User: What surface does this 73-residue minibinder cover on its target, subunit C of the bacterial formyltransferase/hydrolase complex Fhc?

Target: MSALTLKLKHSLSQRLDMSPFTPAHLAGKKVGEIASIPLWLGNRRVDAAELFAIDGKVTDQIVIQSESDRLDGIGAGMTSGKIMIEGKAGAYLGCGMRDGTIQVSGNVGVAAGCAMQGGHLEIAGNAGDFLGGAITGERQGMRGGIIILKGDAGDRAGDLMRRGTILIGGNCGDYCVSRMVAGTMVVLGQCGEQAGMAMRRGTLILTRPPVSMPATFNDNGRHHLNFLTLLIQSFKDQPPFSNLAERGNQVHRWLGDLSCGGQGEILICY

Starting binder: SLYKKVVARLKGKEPTYDNLEDAFQKTFGEIGKKEGKSEKAVRADVQEVLQWVKDNNNNAKEFIDRLTKEVNS

The two are predicted to dock like this:
Amino acid sequence: MSALTLKLKHSLSQRLDMSPFTPAHLAGKKVGEIASIPLWLGNRRVDAAELFAIDGKVTDQIVIQSESDRLDGIGAGMTSGKIMIEGKAGAYLGCGMRDGTIQVSGNVGVAAGCAMQGGHLEIAGNAGDFLGGAITGERQGMRGGIIILKGDAGDRAGDLMRRGTILIGGNCGDYCVSRMVAGTMVVLGQCGEQAGMAMRRGTLILTRPPVSMPATFNDNGRHHLNFLTLLIQSFKDQPPFSNLAERGNQVHRWLGDLSCGGQGEILICY
Amino acid sequence: SLYKKVVARLKGKEPTYDNLEDAFQKTFGEIGKKEGKSEKAVRADVQEVLQWVKDNNNNAKEFIDRLTKEVNS
Repeated sequence: MSALTLKLKHSLSQRLDMSPFTPAHLAGKKVGEIASIPLWLGNRRVDAAELFAIDGKVTDQIVIQSESDRLDGIGAGMTSGKIMIEGKAGAYLGCGMRDGTIQVSGNVGVAAGCAMQGGHLEIAGNAGDFLGGAITGERQGMRGGIIILKGDAGDRAGDLMRRGTILIGGNCGDYCVSRMVAGTMVVLGQCGEQAGMAMRRGTLILTRPPVSMPATFNDNGRHHLNFLTLLIQSFKDQPPFSNLAERGNQVHRWLGDLSCGGQGEILICY
Repeated sequence: SLYKKVVARLKGKEPTYDNLEDAFQKTFGEIGKKEGKSEKAVRADVQEVLQWVKDNNNNAKEFIDRLTKEVNS
């Protein structure tokens, strides 16, 4: 592979703002220009070459090799191309992403995919709180795109989500899809307490009951849902989500949050 | 497959929700007739899927492009 590769030289004692490293921002630059890109390490500006061994050619793909959980904002505002992270990422991975693909082999920090508008974010490890949520102080979370998390999510996954799809292969924490306006989330593992709090519309799909069903959700009985077949088709090559077909497309539907109009759904697969 | 028929019905058409709805209606209608479903039940199935599509995509083109890739992969 001749893609531009950034290998972190040393562990970091402060958080590093990686937001300048998107394919569109690097387009047309020579490696020497990239080596001189200033980055914020804590409150200091340092040249990229001070922190990374930089190899390869500028293409529409960037490879980051790092075991640090302090590389924040990777792929922030990304509009095209691909970022592959071999290792870990910090907070705000893909924040405000509009298109392109980010793939991470390890764990990521809080607020991955926050305010995401489009593209694909694929995380093989775990993610922190607020997956697909809003930027601090903002009232809109994820508004488009697809997040695929193979591992566990933290609390408030999908908070303020307006549109898009989040697939969680493991467990999620409490307040899953809190204040959701629309969109779809799938959780294959255990969903914690208070799922769907203040949910207005949208769909949470579970393969087992949540720890407790909130009192503001009403039992709506069994339903045969054609869109579940479509969801399965979209992810047929994406283990573990490819196994949803074994459950069919019949669900036990719960409608809520009744305090917010009751148009949201928690669907439990049989 | 069901969605392979939907993609085929969209070939050469503008990627709009109206055309997507029409493709769903024709495809679900054919299957519904074989299964003895009423026209009302078929329309409900179509609206359920169409609403899900609208809730999960920015526009009809985004969904149709993705579906076409999935069906042809």

Advisor: It covers a helical stretch of the target bearing nonpolar F227, L230 and L231, and a more polar patch of strands and loops around R163, T165, T184 and R201. Every structure and binding outcome here is computed from a model, not measured.

User: Binder N56, in helix 3, hydrogen-bonds to target T165 and T184, while E70, in helix 4, forms a salt bridge with target K236. If a candidate with N56E and E70Q were built, would it beat the start?

Advisor: Probably not; it would fall short, and it has no reliable modelled placement. Glutamate may be too long or too charged for the site by the threonines, but glutamine also removes the charge facing K236, so either change could be responsible. The start remains the template, the design on which changes are made.

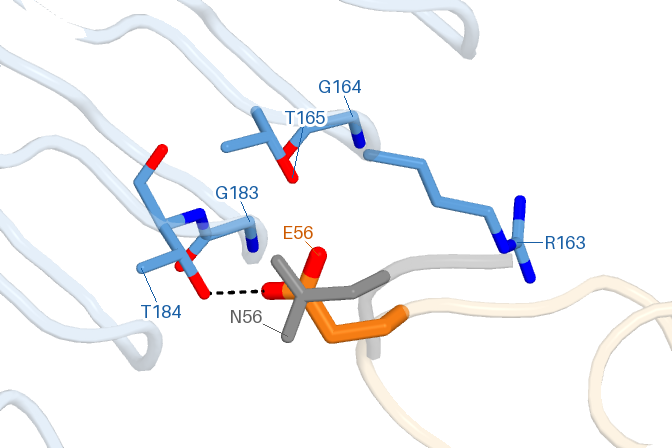
N56E near target R163, T165 and T184, with the old side chain gray, the new one orange and target residues blue. In every panel, a dashed line is a polar contact in that particular model; only those that persist from model to model count as bonds in the text.

User: Binder F63, in helix 4, rests against target L230. How would binding shift with F63L?

Advisor: It would likely weaken, so F63 stays. The binder's position becomes uncertain, leaving no contacts to interpret. Leucine is still hydrophobic, which suggests that the ring's size or shape matters, either against L230 or within the binder.

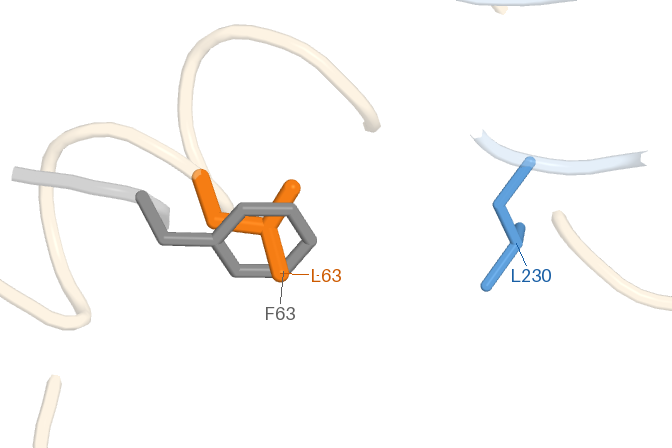
F63L beside target L230.

User: Binder L2, in helix 1, has no consistent contact with the target. What consequence does L2M have?

Advisor: Essentially none for predicted binding, and the template keeps leucine. Methionine finds no lasting contact either, which may explain the tie, although binder E48 loses its packing against target L225.

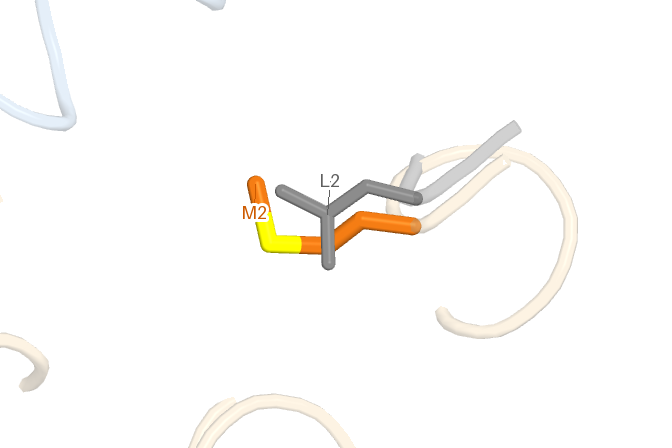
L2M, with no target residue close enough to draw.

User: Binder Y3, in helix 1, hydrogen-bonds to the backbone of target N226 and lies against T229 and L230. Binder F28, in helix 2, also meets N226. Do Y3F and F28H together cost us anything?

Advisor: Yes, predicted binding drops, and neither is kept. No dependable arrangement of the complex emerges. One change removes a hydroxyl and the other introduces a smaller, more polar ring, but this candidate cannot separate their effects.

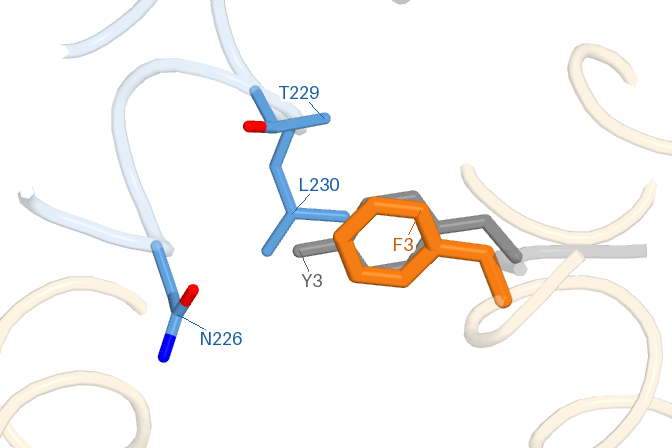
Y3F near target N226, T229 and L230.

User: Back to binder N56, bonded to target T165 and T184, and binder E70, paired with target K236. What happens with N56T and E70G?

Advisor: Binding probably improves, and this becomes the template. T56 only grazes the target around T165 and T184, as G70 does at Q233 and K236. Elsewhere, binder L2, Y3 and F24 gain packing against target N226, Q233 and L230 respectively, while binder E48 loses its contacts with L225 and the N226 backbone. The binder may sit better along the target helix, though neither change can be credited alone.

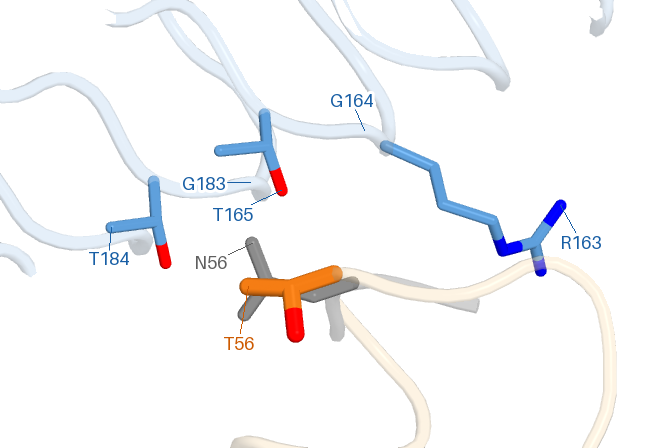
N56T near target R163, T165 and T184.

User: Binder F24, in helix 2, now leans on target L230. Does F24Y bring about stronger binding than the template's?

Advisor: No, predicted binding weakens sharply, so F24 stays. The binder can no longer be placed with confidence. The added hydroxyl plausibly crowds a tight, nonpolar space, or is buried without a hydrogen-bond partner.

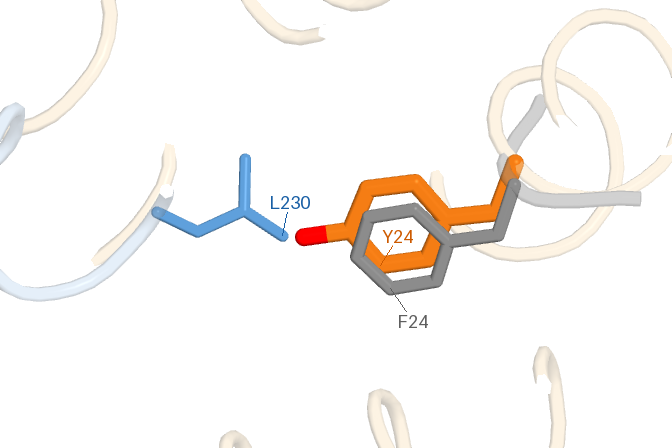
F24Y beside target L230.

User: Binder T56 sits lightly against the target around T165 and T184. Would a T56S candidate beat the template?

Advisor: Probably not; they'd be even, and threonine stays. Serine hydrogen-bonds to target T184 and, through its backbone, to T165. Binder N58 gains contacts with target G144 and G145, and binder K69 pairs with D237, while binder L2 leaves N226. Either small hydroxyl side chain seems to suit this site, and extra contacts need not add up to a gain.

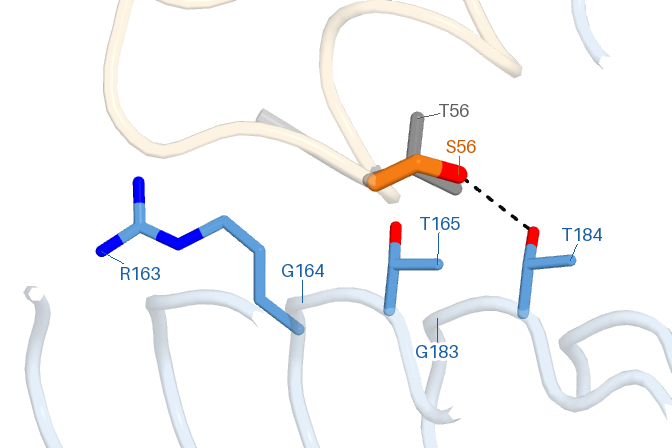
T56S near target G164, T165 and T184.

User: Binder N57, in the loop after helix 3, just brushes target R163. How would binding shift with N57F?

Advisor: It would probably strengthen greatly, and F57 joins the template. The ring itself only skims target R163 and T165. Binder D55 gains a backbone-to-backbone hydrogen bond with target G183, and binder N58 trades the backbone of Q117 for that of R143. Binder E48 moves clear of the like-charged target E265, while F63 loses its packing on L230. Phenylalanine may settle the loop differently, but its own contacts don't explain so large a gain.

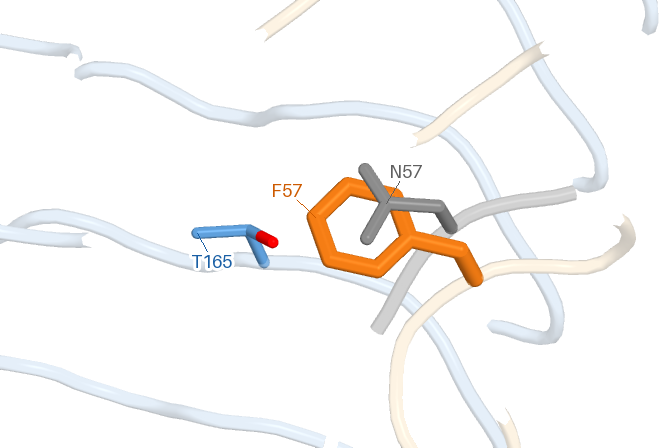
N57F beside target T165.

User: Binder E62, in helix 4, scarcely reaches target G145. What consequence does E62L have?

Advisor: Predicted binding is about unchanged, so E62 remains. Leucine makes no regular target contact, though binder Y3 gains a hydrogen bond to target K236. Position 62 appears too peripheral for its charge to matter much.

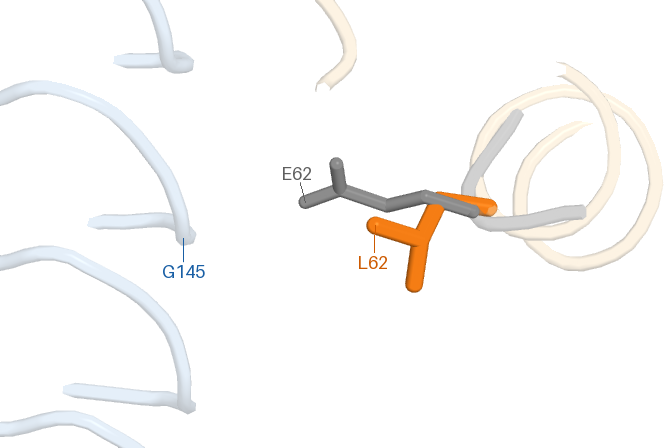
E62L beside target G145.

User: Binder G29, in helix 2, has no stable target contact, while R66, in helix 4, lies against target S234 and F235. Do G29A and R66K cost us anything?

Advisor: Yes, some binding is expected to be lost, and both are set aside. A29 stays off the target, K66 meets the same residues, and binder N58 switches from the R143 backbone back to Q117. These contacts don't explain the decline, which could come from either change.

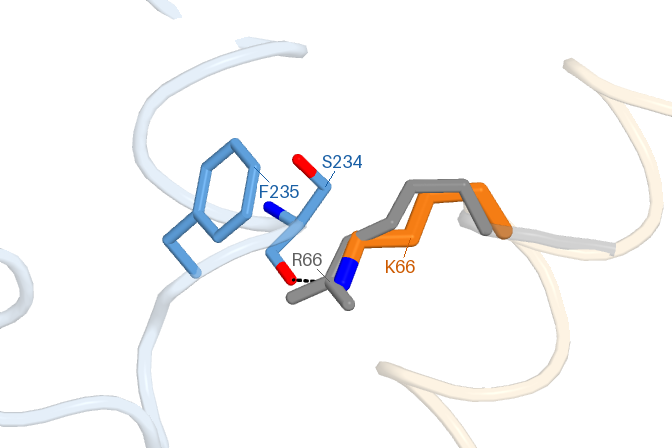
R66K near target S234 and F235.

User: In the current template, binder L2 nestles against target N226, T229 and L230. What happens when the binder carries L2N?

Advisor: Binding probably stays level, and L2 is retained. Asparagine lets go of the target, and the links from binder E48 to target R253 and from N58 to R143 disappear. However, binder Y3 gains packing on T229, and binder D45 and E48 hydrogen-bond to N226, which may compensate.

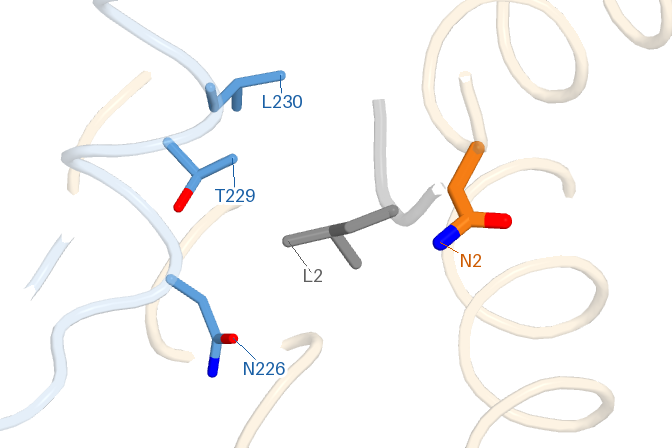
L2N near target N226, T229 and L230.

User: Binder V49, in helix 3, presses against target N226 and F227. If a V49S candidate were built, would it beat the template?

Advisor: Most likely, yes, and it becomes the new template. Serine touches those residues only faintly, but binder V6 and F63 both gain packing against target L230. A smaller side chain may let the neighbouring helices close in, enough to outweigh binder E48 returning close to target E265.

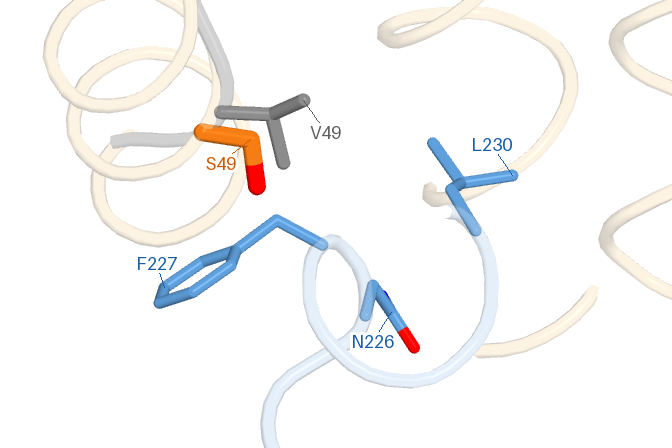
V49S near target N226, F227 and L230.

User: Binder F28 still rests on target N226. Would F28H on its own outdo the template?

Advisor: Probably not; it would fall short, so phenylalanine stays. Histidine also packs against N226, so the contacts offer no explanation. A more polar ring might support the binder's own packing less well. It may also have contributed to the earlier loss alongside Y3F, though the template differs.

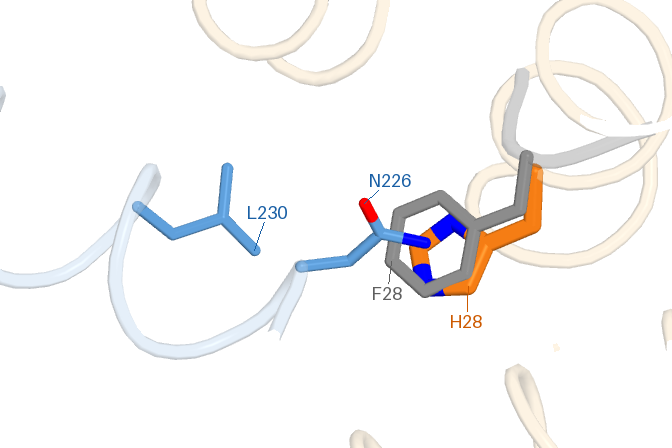
F28H near target N226 and L230.

User: Binder Y3 now lies against target L230 and Q233. How would binding shift with Y3E?

Advisor: It would probably strengthen, and E3 is carried forward. Glutamate keeps only the Q233 contact, and binder V6 also leaves L230. Meanwhile, binder R66 gains a salt bridge with target D237 and a hydrogen bond to the S234 backbone, and binder N58 regains the Q117 backbone. The benefit looks indirect, since E3 forms no salt bridge with the target itself.

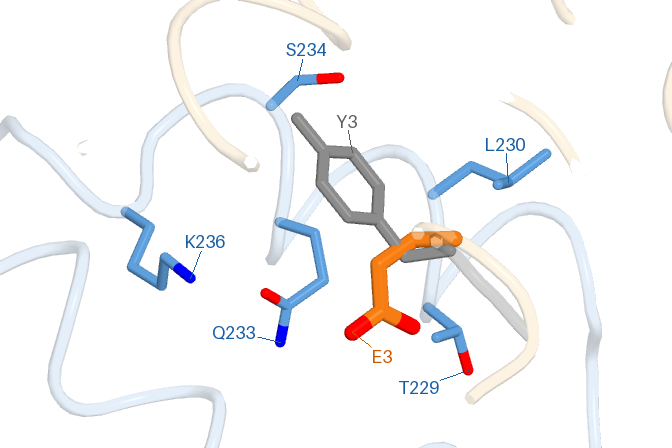
Y3E near target L230, Q233 and K236.

User: What consequence does F24M have, replacing the binder ring that sits against target L230?

Advisor: None to speak of in predicted binding, so the template keeps F24. Methionine makes only glancing contact with L230. Set beside the tyrosine result, this suggests that nonpolar character matters more here than an aromatic ring.

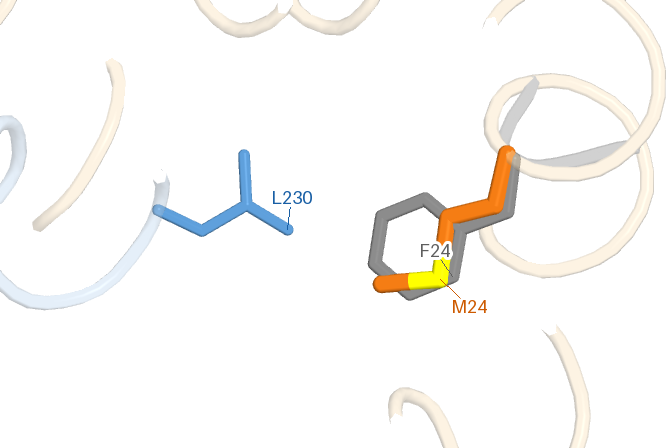
F24M beside target L230.

User: Binder N58, in the loop, hydrogen-bonds to target R163 and the Q117 backbone. Does N58G cost us anything?

Advisor: No cost is predicted; binding holds, though N58 stays in the template. Glycine merely brushes R163, and binder T56 and L67 lose packing against target T184 and Q233 respectively. The loop's hydrogen bonds may be worth little more than bonds to water.

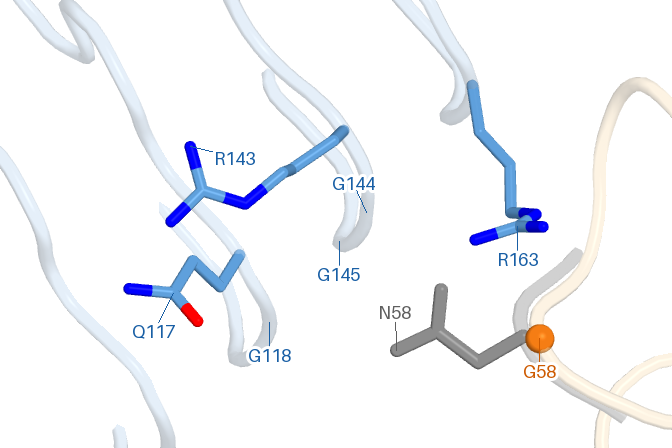
N58G near target Q117, R143 and R163.

User: Binder D55, in helix 3, touches target A182, bonds backbone to backbone with G183 and forms a salt bridge with R201. What happens with D55H?

Advisor: Binding probably stays level, and the change is not adopted. Histidine keeps the A182 packing and the G183 bond but loses the salt bridge, suggesting that this charge pair adds little.

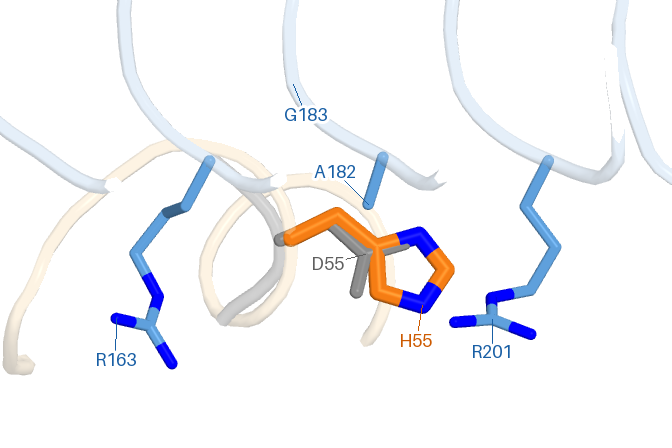
D55H near target A182, G183 and R201.

User: Which design ranks highest overall?

Advisor: The one carrying Y3E, V49S, N56T, N57F and E70G. It is predicted to bind far better than the start, with a confidently modelled interface.

Its sequence: SLEKKVVARLKGKEPTYDNLEDAFQKTFGEIGKKEGKSEKAVRADVQESLQWVKDTFNNAKEFIDRLTKGVNS

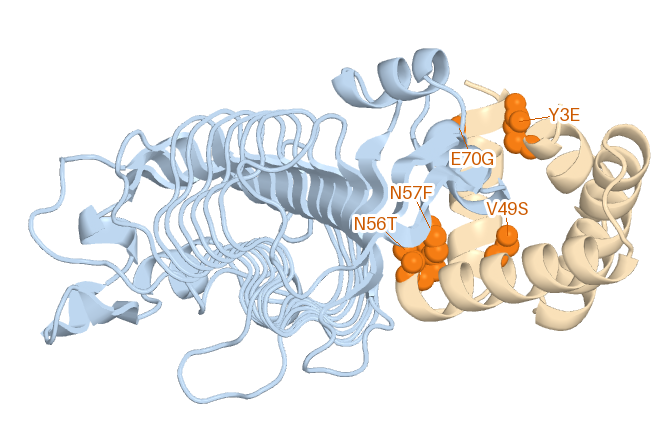
The whole final complex, with the target pale blue, the binder pale orange and side chains that differ from the start as orange spheres.

User: What does this target want from a binder?

Advisor: The predictions favor nonpolar cover for target L230, supplied by binder F24, F63 and L67, with a replaceable L2 alongside. Position 24 accepts phenylalanine or methionine, while 63 and 28, the latter against target N226, do better with phenylalanine than with the alternatives tried. Binder W52 links the two patches, packing against target F227 and L231 and hydrogen-bonding to T184, though no candidate tests it or L67.

At the polar patch, they favor threonine or serine at binder position 56, by target T184, and phenylalanine at 57. Along the target helix, they prefer serine to valine at binder position 49 and glutamate to tyrosine at 3, with R66 reaching target D237. Binder positions 55, 58 and 62 tolerate the changes tried.

The predictions argue most strongly against F24Y, and also against F63L and F28H. N56E with E70Q, and G29A with R66K, are disfavored as pairs, with the individual effects unresolved.